# Mutations in a minibinder against archaeal ribonuclease HII

The target was ribonuclease HII from Archaea, possibly a single domain of it.

Target sequence: MICGVDEAGKGPVIGPMVVAAVLIDNAKQIEGAGFKDSKLLTIQKRRELFDLIKQNYRYAVEIIKPEEIDKYRRKNQLNLLNRKAFEKVIIKLNPNVAYVDAADVNEDRFGMEIKANLTNENDTDVISMHKADSKIPVVAAASIIAKQTRELEIEKLKTQIGDFGSGYPSDERTIKFLKSYFHDNSKWPSGTRKSWKTIERIRPVKKLSDFGD

Starting binder sequence: QMSLQELILAAAHKYMMGEHIAKELKELEKKGKISGAKKKRMEAEIAKLSNEVSQLIPLAMKKNKELRAANQ

Computed backbone of the complex, before any changes:
């Protein structure tokens, strides 16, 4: 039994982080074929793959809400939180081998720390690599589950607080949304990662009234 | 002949390969660090992968529908 594991949404200032794993019996069932030209990769294709994967594989998902992310971030433990989520989905699926997309600059350390903290019965071998979702098909499947699960959570959040763009600090739409929302409401919208440096940077001139937030 | 699971994994893999190349191309263009020739090669590979995904997904969906009907 082999699984792939990946994460989505570690960097955004709005929304959850999602870690997903997909389990397969044999990693060798992957072959390409010749095809004709068509259009670029689309969100609709990702959604279709998401449905197919969920219907045909065992999988596990951990959705980590902004409140929990903030708890770990304030202790400088965001990497620990991410690693714990990888461990949880691996333990749930109990594979013999787990291919993980490395969330740390040091691939070997990331894999060794996961392995050292596993408490599953199969003594899972952990193989960590960067860009694993482009190299290992079951990791690509896990990436699709993680990304699409996060997208569904983001769409729910947008119906509650409005269209904040991508939720990434580098997105001007996200920054404009946060500033406007705080101006109008004197608080950050639900789903904001309040521990992010972005929030400290964009807060209006610090007044005594701001100390209650 | 590919099984349903082989079709799904192949499509997922090619999708993520293409997405990764597209991200890299976008970053290189943003930094002004890409030749026209390299850009054309990367765009061609993205298009090839996208075309393969576009053919694999309908095959997987058809086979999935057939297998689910047979299991009812």
């Amino acid at each position: 039994m082999i699984c792939g594991v990946d994460e989505a949404g570690k960097g955004p200032v709005i929304g959850p982080m999602v870690v997903a794993a997909v389990l397969i019996d044999n990693a060798k069932q992957i072959e390409g074929a010749g095809f004709k030209d068509s259009k670029l990769l689309t969100i609709q294709k990702r959604r279709e793959l998401f449905d197919l994967i969920k219907q045909n594989y065992r999988y596990a998902v951990e959705i980590i809400k902004p409140e929990e992310i903030d708890k770990y971030r304030r202790k400088n433990q965001l990497n620990l939180l991410n690693r714990k989520a990888f461990e949880k989905v691996i333990i749930k699926l109990n594979p013999n081998v787990a291919y993980v997309d490395a969330a740390d600059v040091n691939e070997d350390r990331f894999g060794m720390e996961i392995k050292a903290n596993l408490t599953n019965e199969n003594d899972t071998d952990v193989i960590s690599m960067h860009k694993a979702d482009s190299k290992i098909p079951v990791v690509a499947a896990a990436s699709i589950i993680a990304k699409q699960t996060r997208e569904l959570e983001i769409e729910k959040l947008k119906t509650q607080i409005g269209d904040f763009g991508s939720g990434y600090p580098s997105d001007e739409r996200t920054i404009k949304f946060l500033k406007s929302y705080f101006h109008d409401n004197s608080k950050w919208p639900s789903g904001t990662r309040k521990s992010w440096k972005t929030i400290e940077r964009i807060r209006p001139v610090k007044k005594l009234s701001d100390f209650g937030d | 002949q590919m099984s349903l699971q082989e079709l799904i994994l192949a499509a997922a893999h090619k999708y993520m390969m293409g997405e990764h190349i597209a991200k890299e191309l976008k970053e290189l263009e943003k930094k002004g660090k890409i030749s026209g020739a390299k850009k054309k090669r990367m765009e061609a590979e993205i298009a090839k992968l996208s075309n393969e995904v576009s053919q694999l997904i309908p095959l997987a969906m058809k086979k999935n529908k057939e297998l689910r009907a047979a299991n009812q």

All structures and binding effects described here were predicted by computation, and none was measured experimentally.

## A12E+I57M

The design carrying A12E+I57M ranked far lower than the starting binder, which remained the running best. Binder A12 had rested against target A140 and A141, and binder I57 against target K45, E48 and L49. The mutant could not be placed reliably, so its contacts were unknown. Burying a charged glutamate in a tight nonpolar site was a plausible cause, although I57M may have contributed.

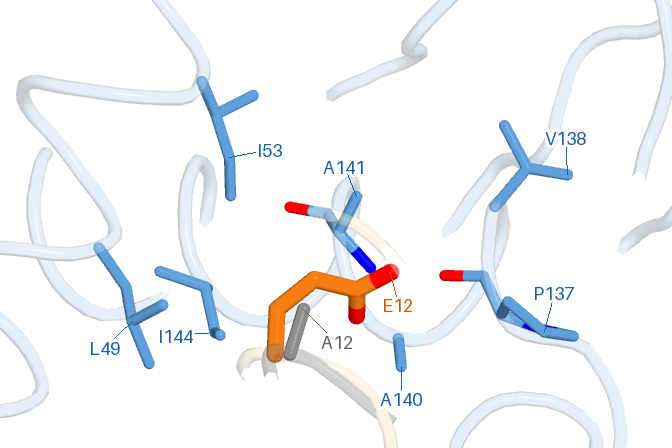
A12E near target A140, A141 and I144, with the old side chain in gray, the new one in orange and target residues in blue. Dashes in these pictures mark polar contacts in a single prediction; the text counts only contacts that most of the models share.

## M16R+H20Y

M16R+H20Y was computed to be unfavorable and was dropped. Binder R16 kept methionine's target neighbors, D133, A140, S143, I144 and K147, adding a salt bridge to D133 and a hydrogen bond to S143. It also brought a positive charge close to K147. Binder Y20 hydrogen-bonded to target K131 but lacked histidine's contact with target S134, which binder M17 also lost. Charge repulsion and the looser fit may have outweighed the new polar bonds.

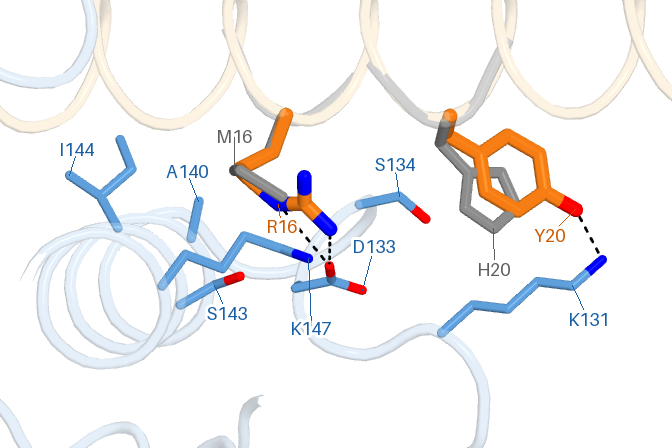
M16R+H20Y beside target K131, D133, S134, S143 and K147.

## E52Y+I57K

With E52Y+I57K, the modelled interface deteriorated, leaving the starting binder as the running best. Binder position 52 shifted from target F35 to G32, A33 and G34. Binder K57 formed a salt bridge with target E48 but gave up isoleucine's contact with target L49. An exposed ion pair may have been a poor exchange for that nonpolar contact, though the two mutations were not separated.

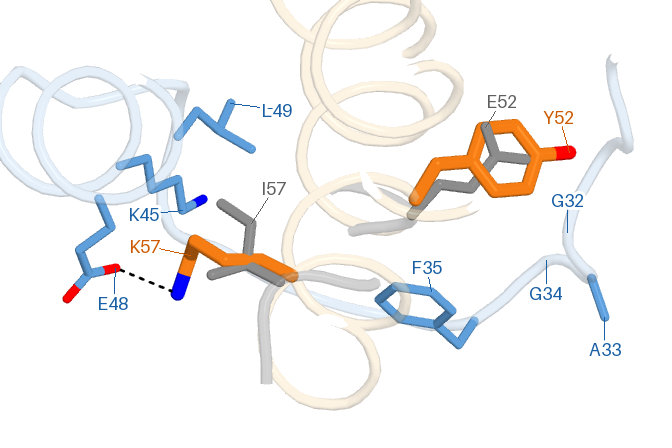
E52Y+I57K with target G32 through F35, K45, E48 and L49.

## H13L

The predicted effect of H13L was positive, and this design became the running best. Binder H13, on the first helix, had touched target S134, K135 and P137 and hydrogen-bonded to the S134 backbone. Leucine lost that bond, kept those neighbors and also reached target A140. A nonpolar side chain probably suited the proline and alanine surface better, and it would be less costly to remove from water than histidine.

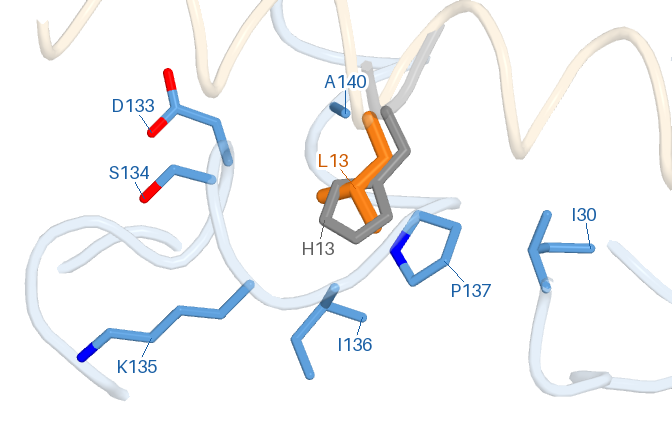
H13L among target S134, K135, P137 and A140.

## G18A+H20N

Added to H13L, G18A+H20N was superior by the score and was carried forward. Binder G18 had only grazed target L41, whereas alanine settled against it. In the running best, binder H20 had contacted target K131, D133 and S134, with a hydrogen bond to D133. Asparagine bonded to both D133 and S134. Elsewhere, binder Y15 gained target I144, while binder S50 and N51 lost some bonds to the target backbone. Alanine's extra methyl group, its preference for helices and asparagine's compact amide could each have helped.

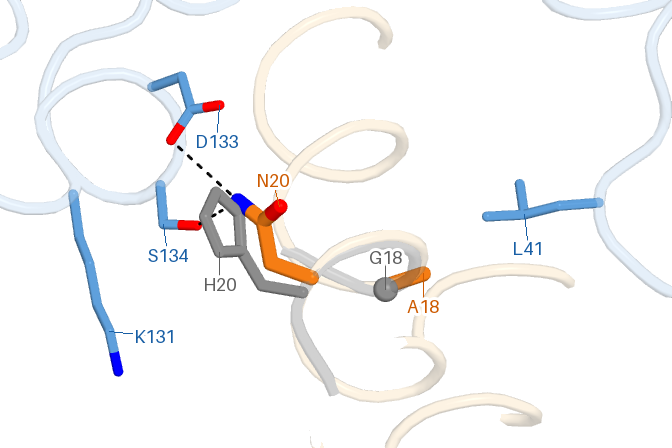
G18A+H20N alongside target L41, K131, D133 and S134.

## N51Y+E52L

N51Y+E52L ranked lower than the running best and was discarded. Binder N51 had hydrogen-bonded to the backbone of target K36 and touched target S38. Tyrosine lay against target G34 and K36 without that bond. Binder L52 made fuller contact with target G32 than glutamate had. Larger or more hydrophobic groups seemed ill suited to this target loop, but the loss could not be assigned to either mutation.

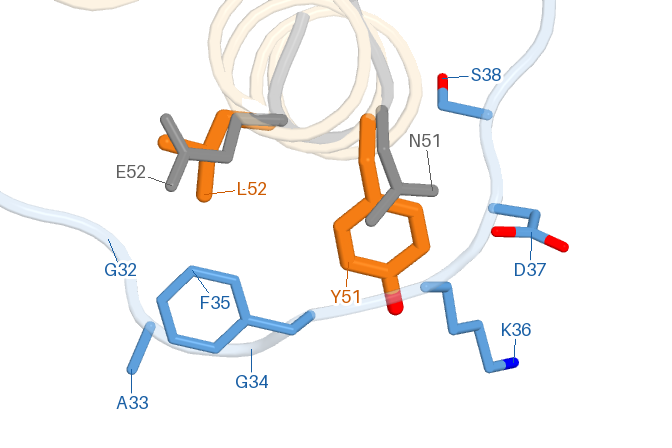
N51Y+E52L next to the target stretch from G32 to S38.

## N51G+I57V

The modelled interface improved with N51G+I57V, which gave a new running best. Binder G51 lost the bond to the target K36 backbone and only brushed target D37, S38 and K39, suggesting that the bond was dispensable. Binder V57 retained isoleucine's contacts with target K45, E48 and L49, and binder V53 gained K45. Smaller side chains may have let the second helix sit more comfortably, although neither mutation was tried alone.

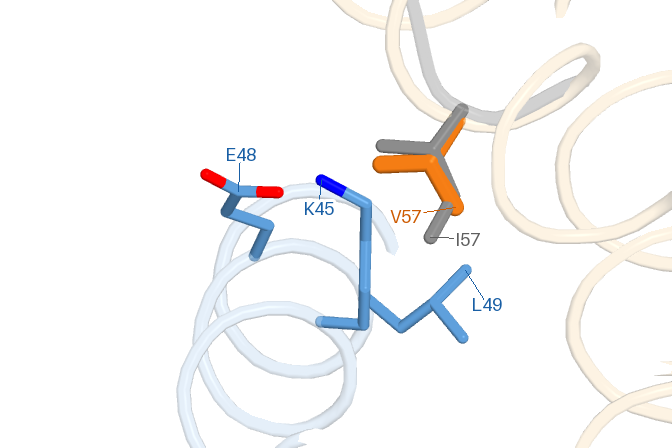
I57V facing target K45, E48 and L49.

## Q5K+S54D

Q5K+S54D left the ranking about the same and was not retained. Binder K5, like glutamine, lay against target Y57 and hydrogen-bonded to it through the binder backbone, an interaction that needs no particular side chain. Binder S54 had scarcely reached target K39 and K45, while aspartate formed a salt bridge with K45 and a hydrogen bond with target S38. Competition from water, or the lost contact between binder V53 and target L41, may have offset these additions.

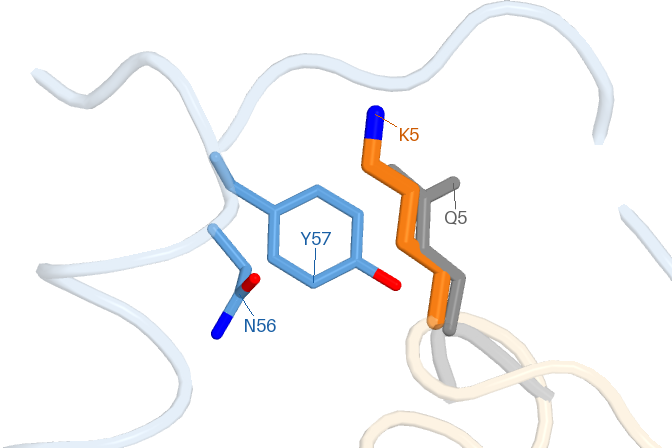
Q5K beside target N56 and Y57.

## A11M+M17Q

A11M+M17Q was inferior by the score, so the running best stood. Binder M11 touched target L49, as alanine had, and binder Q17 stayed against target S134 while adding a bond to its backbone. On the other helix, binder V53 lost target K45, and binder V57 lost target K45 and L49. The longer side chain at position 11 may have crowded this shared patch, though a cost from M17Q was also possible.

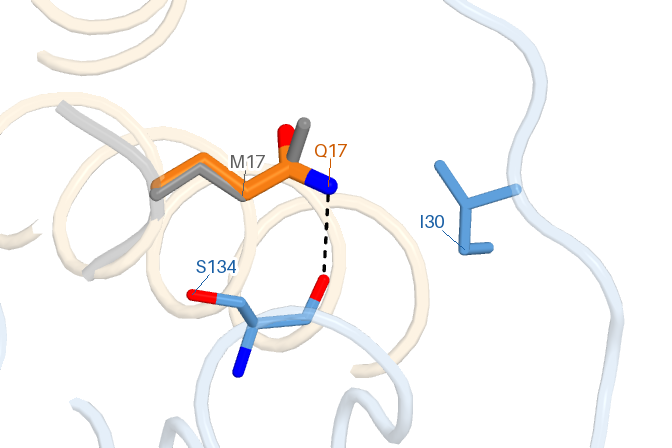
M17Q with target I30 and S134.

## A10S

The predicted effect of A10S was essentially neutral, and alanine was kept. Binder A10 had made only glancing contact with target I30, and serine was similarly marginal near target I30 and E31. The backbone bond from binder Q5 to target Y57 disappeared without evident penalty. Position 10 appeared too peripheral for such a small change to matter.

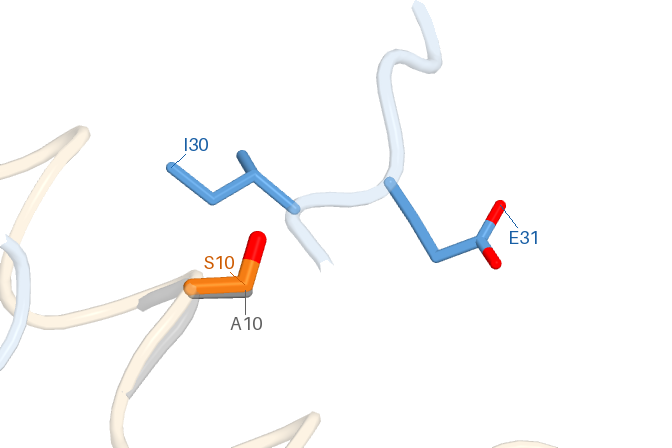
A10S near target I30 and E31.

## A12M

A12M was computed to be strongly unfavorable and was rejected. Binder A12 had fitted against target A140 and A141, whereas methionine met target I53, A141 and I144. Along the same helix, binder Q5 lost its bond to target Y57, binder L9 lost contact with Y57, and binder L13 left target A140. The larger side chain probably wedged the helix out of position. A shortage of space would also fit the earlier result with A12E+I57M.

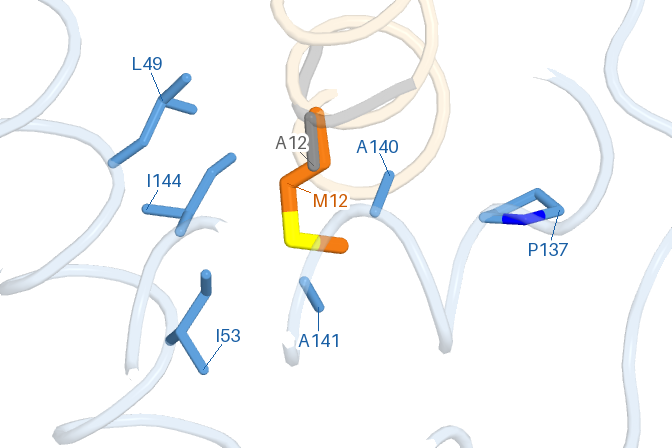
A12M among target I53, A140, A141 and I144.

## E19D

E19D ranked about level with the running best and was not adopted. Binder E19 had lain just within reach of target L41, R46 and K147, and the shorter aspartate skimmed only L41 and K147. Keeping the charge at a loosely engaged position probably left little to gain or lose.

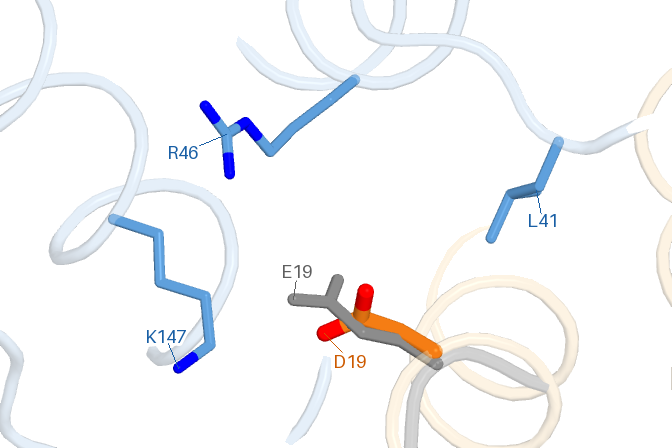
E19D near target L41, R46 and K147.

## A18F+V57F

A18F+V57F had a negative predicted effect and was set aside. Binder F18 lost alanine's contact with target L41 and found no consistent replacement. Binder F57 kept target K45, E48 and L49 and added L52, but binder V53 and M61 lost target K45 and E48, respectively. Either ring may have been too bulky, with the one at position 57 gaining contact at its neighbors' expense.

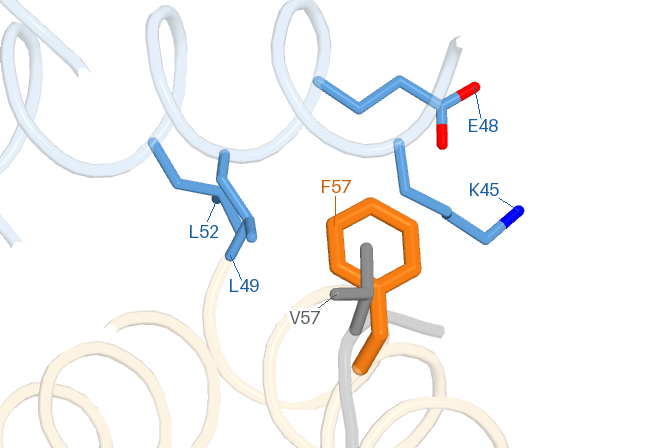
V57F against target K45, E48, L49 and L52.

## L9M+G51D

The L9M+G51D design ranked lower and was not carried forward. Binder M9 kept target Y57 and P137, lost K28, and reached I24, V138 and A141. Binder D51 restored a bond to the target K36 backbone and lay against K36, D37 and S38. These added contacts did not explain the decline, although an acid beside target D37 may have been costly.

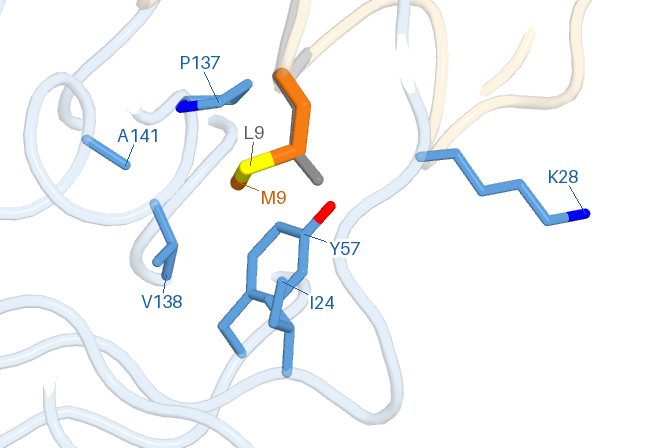
L9M surrounded by target I24, K28, Y57, P137, V138 and A141.

## L13S+S50L

With L13S+S50L, the modelled interface deteriorated sharply, and the running best was unchanged. Binder L13 had spanned target I30, S134, K135, P137 and A140, but serine reached only P137. Binder S50 had bonded to the target K39 backbone and touched target L40 and L41, whereas leucine held no stable contact. Binder Y15 also lost target K45, and binder V53 lost target L41. Both helices gave up interactions, so either mutation could have driven the drop.

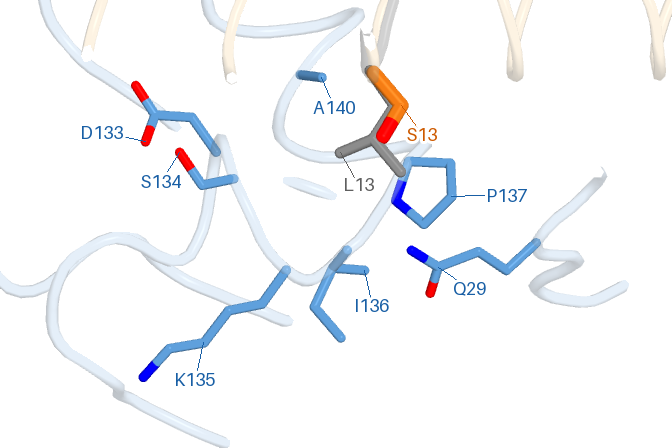
L13S beside target S134, K135, P137 and A140.

## The final design

The overall best design carried H13L+G18A+H20N+N51G+I57V. It ranked far higher than the starting binder, and its interface was predicted with confidence.

Final binder sequence: QMSLQELILAAALKYMMAENIAKELKELEKKGKISGAKKKRMEAEIAKLSGEVSQLVPLAMKKNKELRAANQ

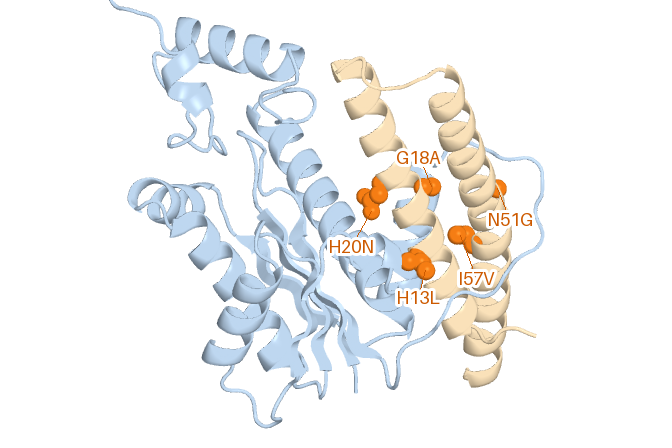
The whole final complex, with the target in pale blue, the binder in pale orange and the side chains that differ from the start as orange spheres.

## What the predictions favored against this target

On the binder's first helix, the predictions favored a tiny side chain at position 12, against target A140 and A141, and a nonpolar leucine at 13, over target P137 and A140. Single mutations supported both preferences. Binder I8, L9, Y15 and M16 supplied much of the surrounding hydrophobic contact, although I8 and Y15 were never varied.

Paired mutations pointed more tentatively to alanine at binder position 18 beside target L41, and a compact hydrogen-bonding residue at 20 beside target D133 and S134. On the second helix, they favored serine at 50 and glycine at 51 along the target loop, and valine at 57 against target K45, E48 and L49. The untested binder residues N64 and R68 added hydrogen bonds around target Q55.

The main thing to avoid was a larger side chain at binder position 12. Designs also ranked lower when they included aromatic rings at 18, 51 or 57, positive charge at 16 or 57, or serine at 13 with leucine at 50. None of the designs that added a salt bridge ranked higher, suggesting that predicted binding depended more on a close, uncrowded fit than on extra charge pairs.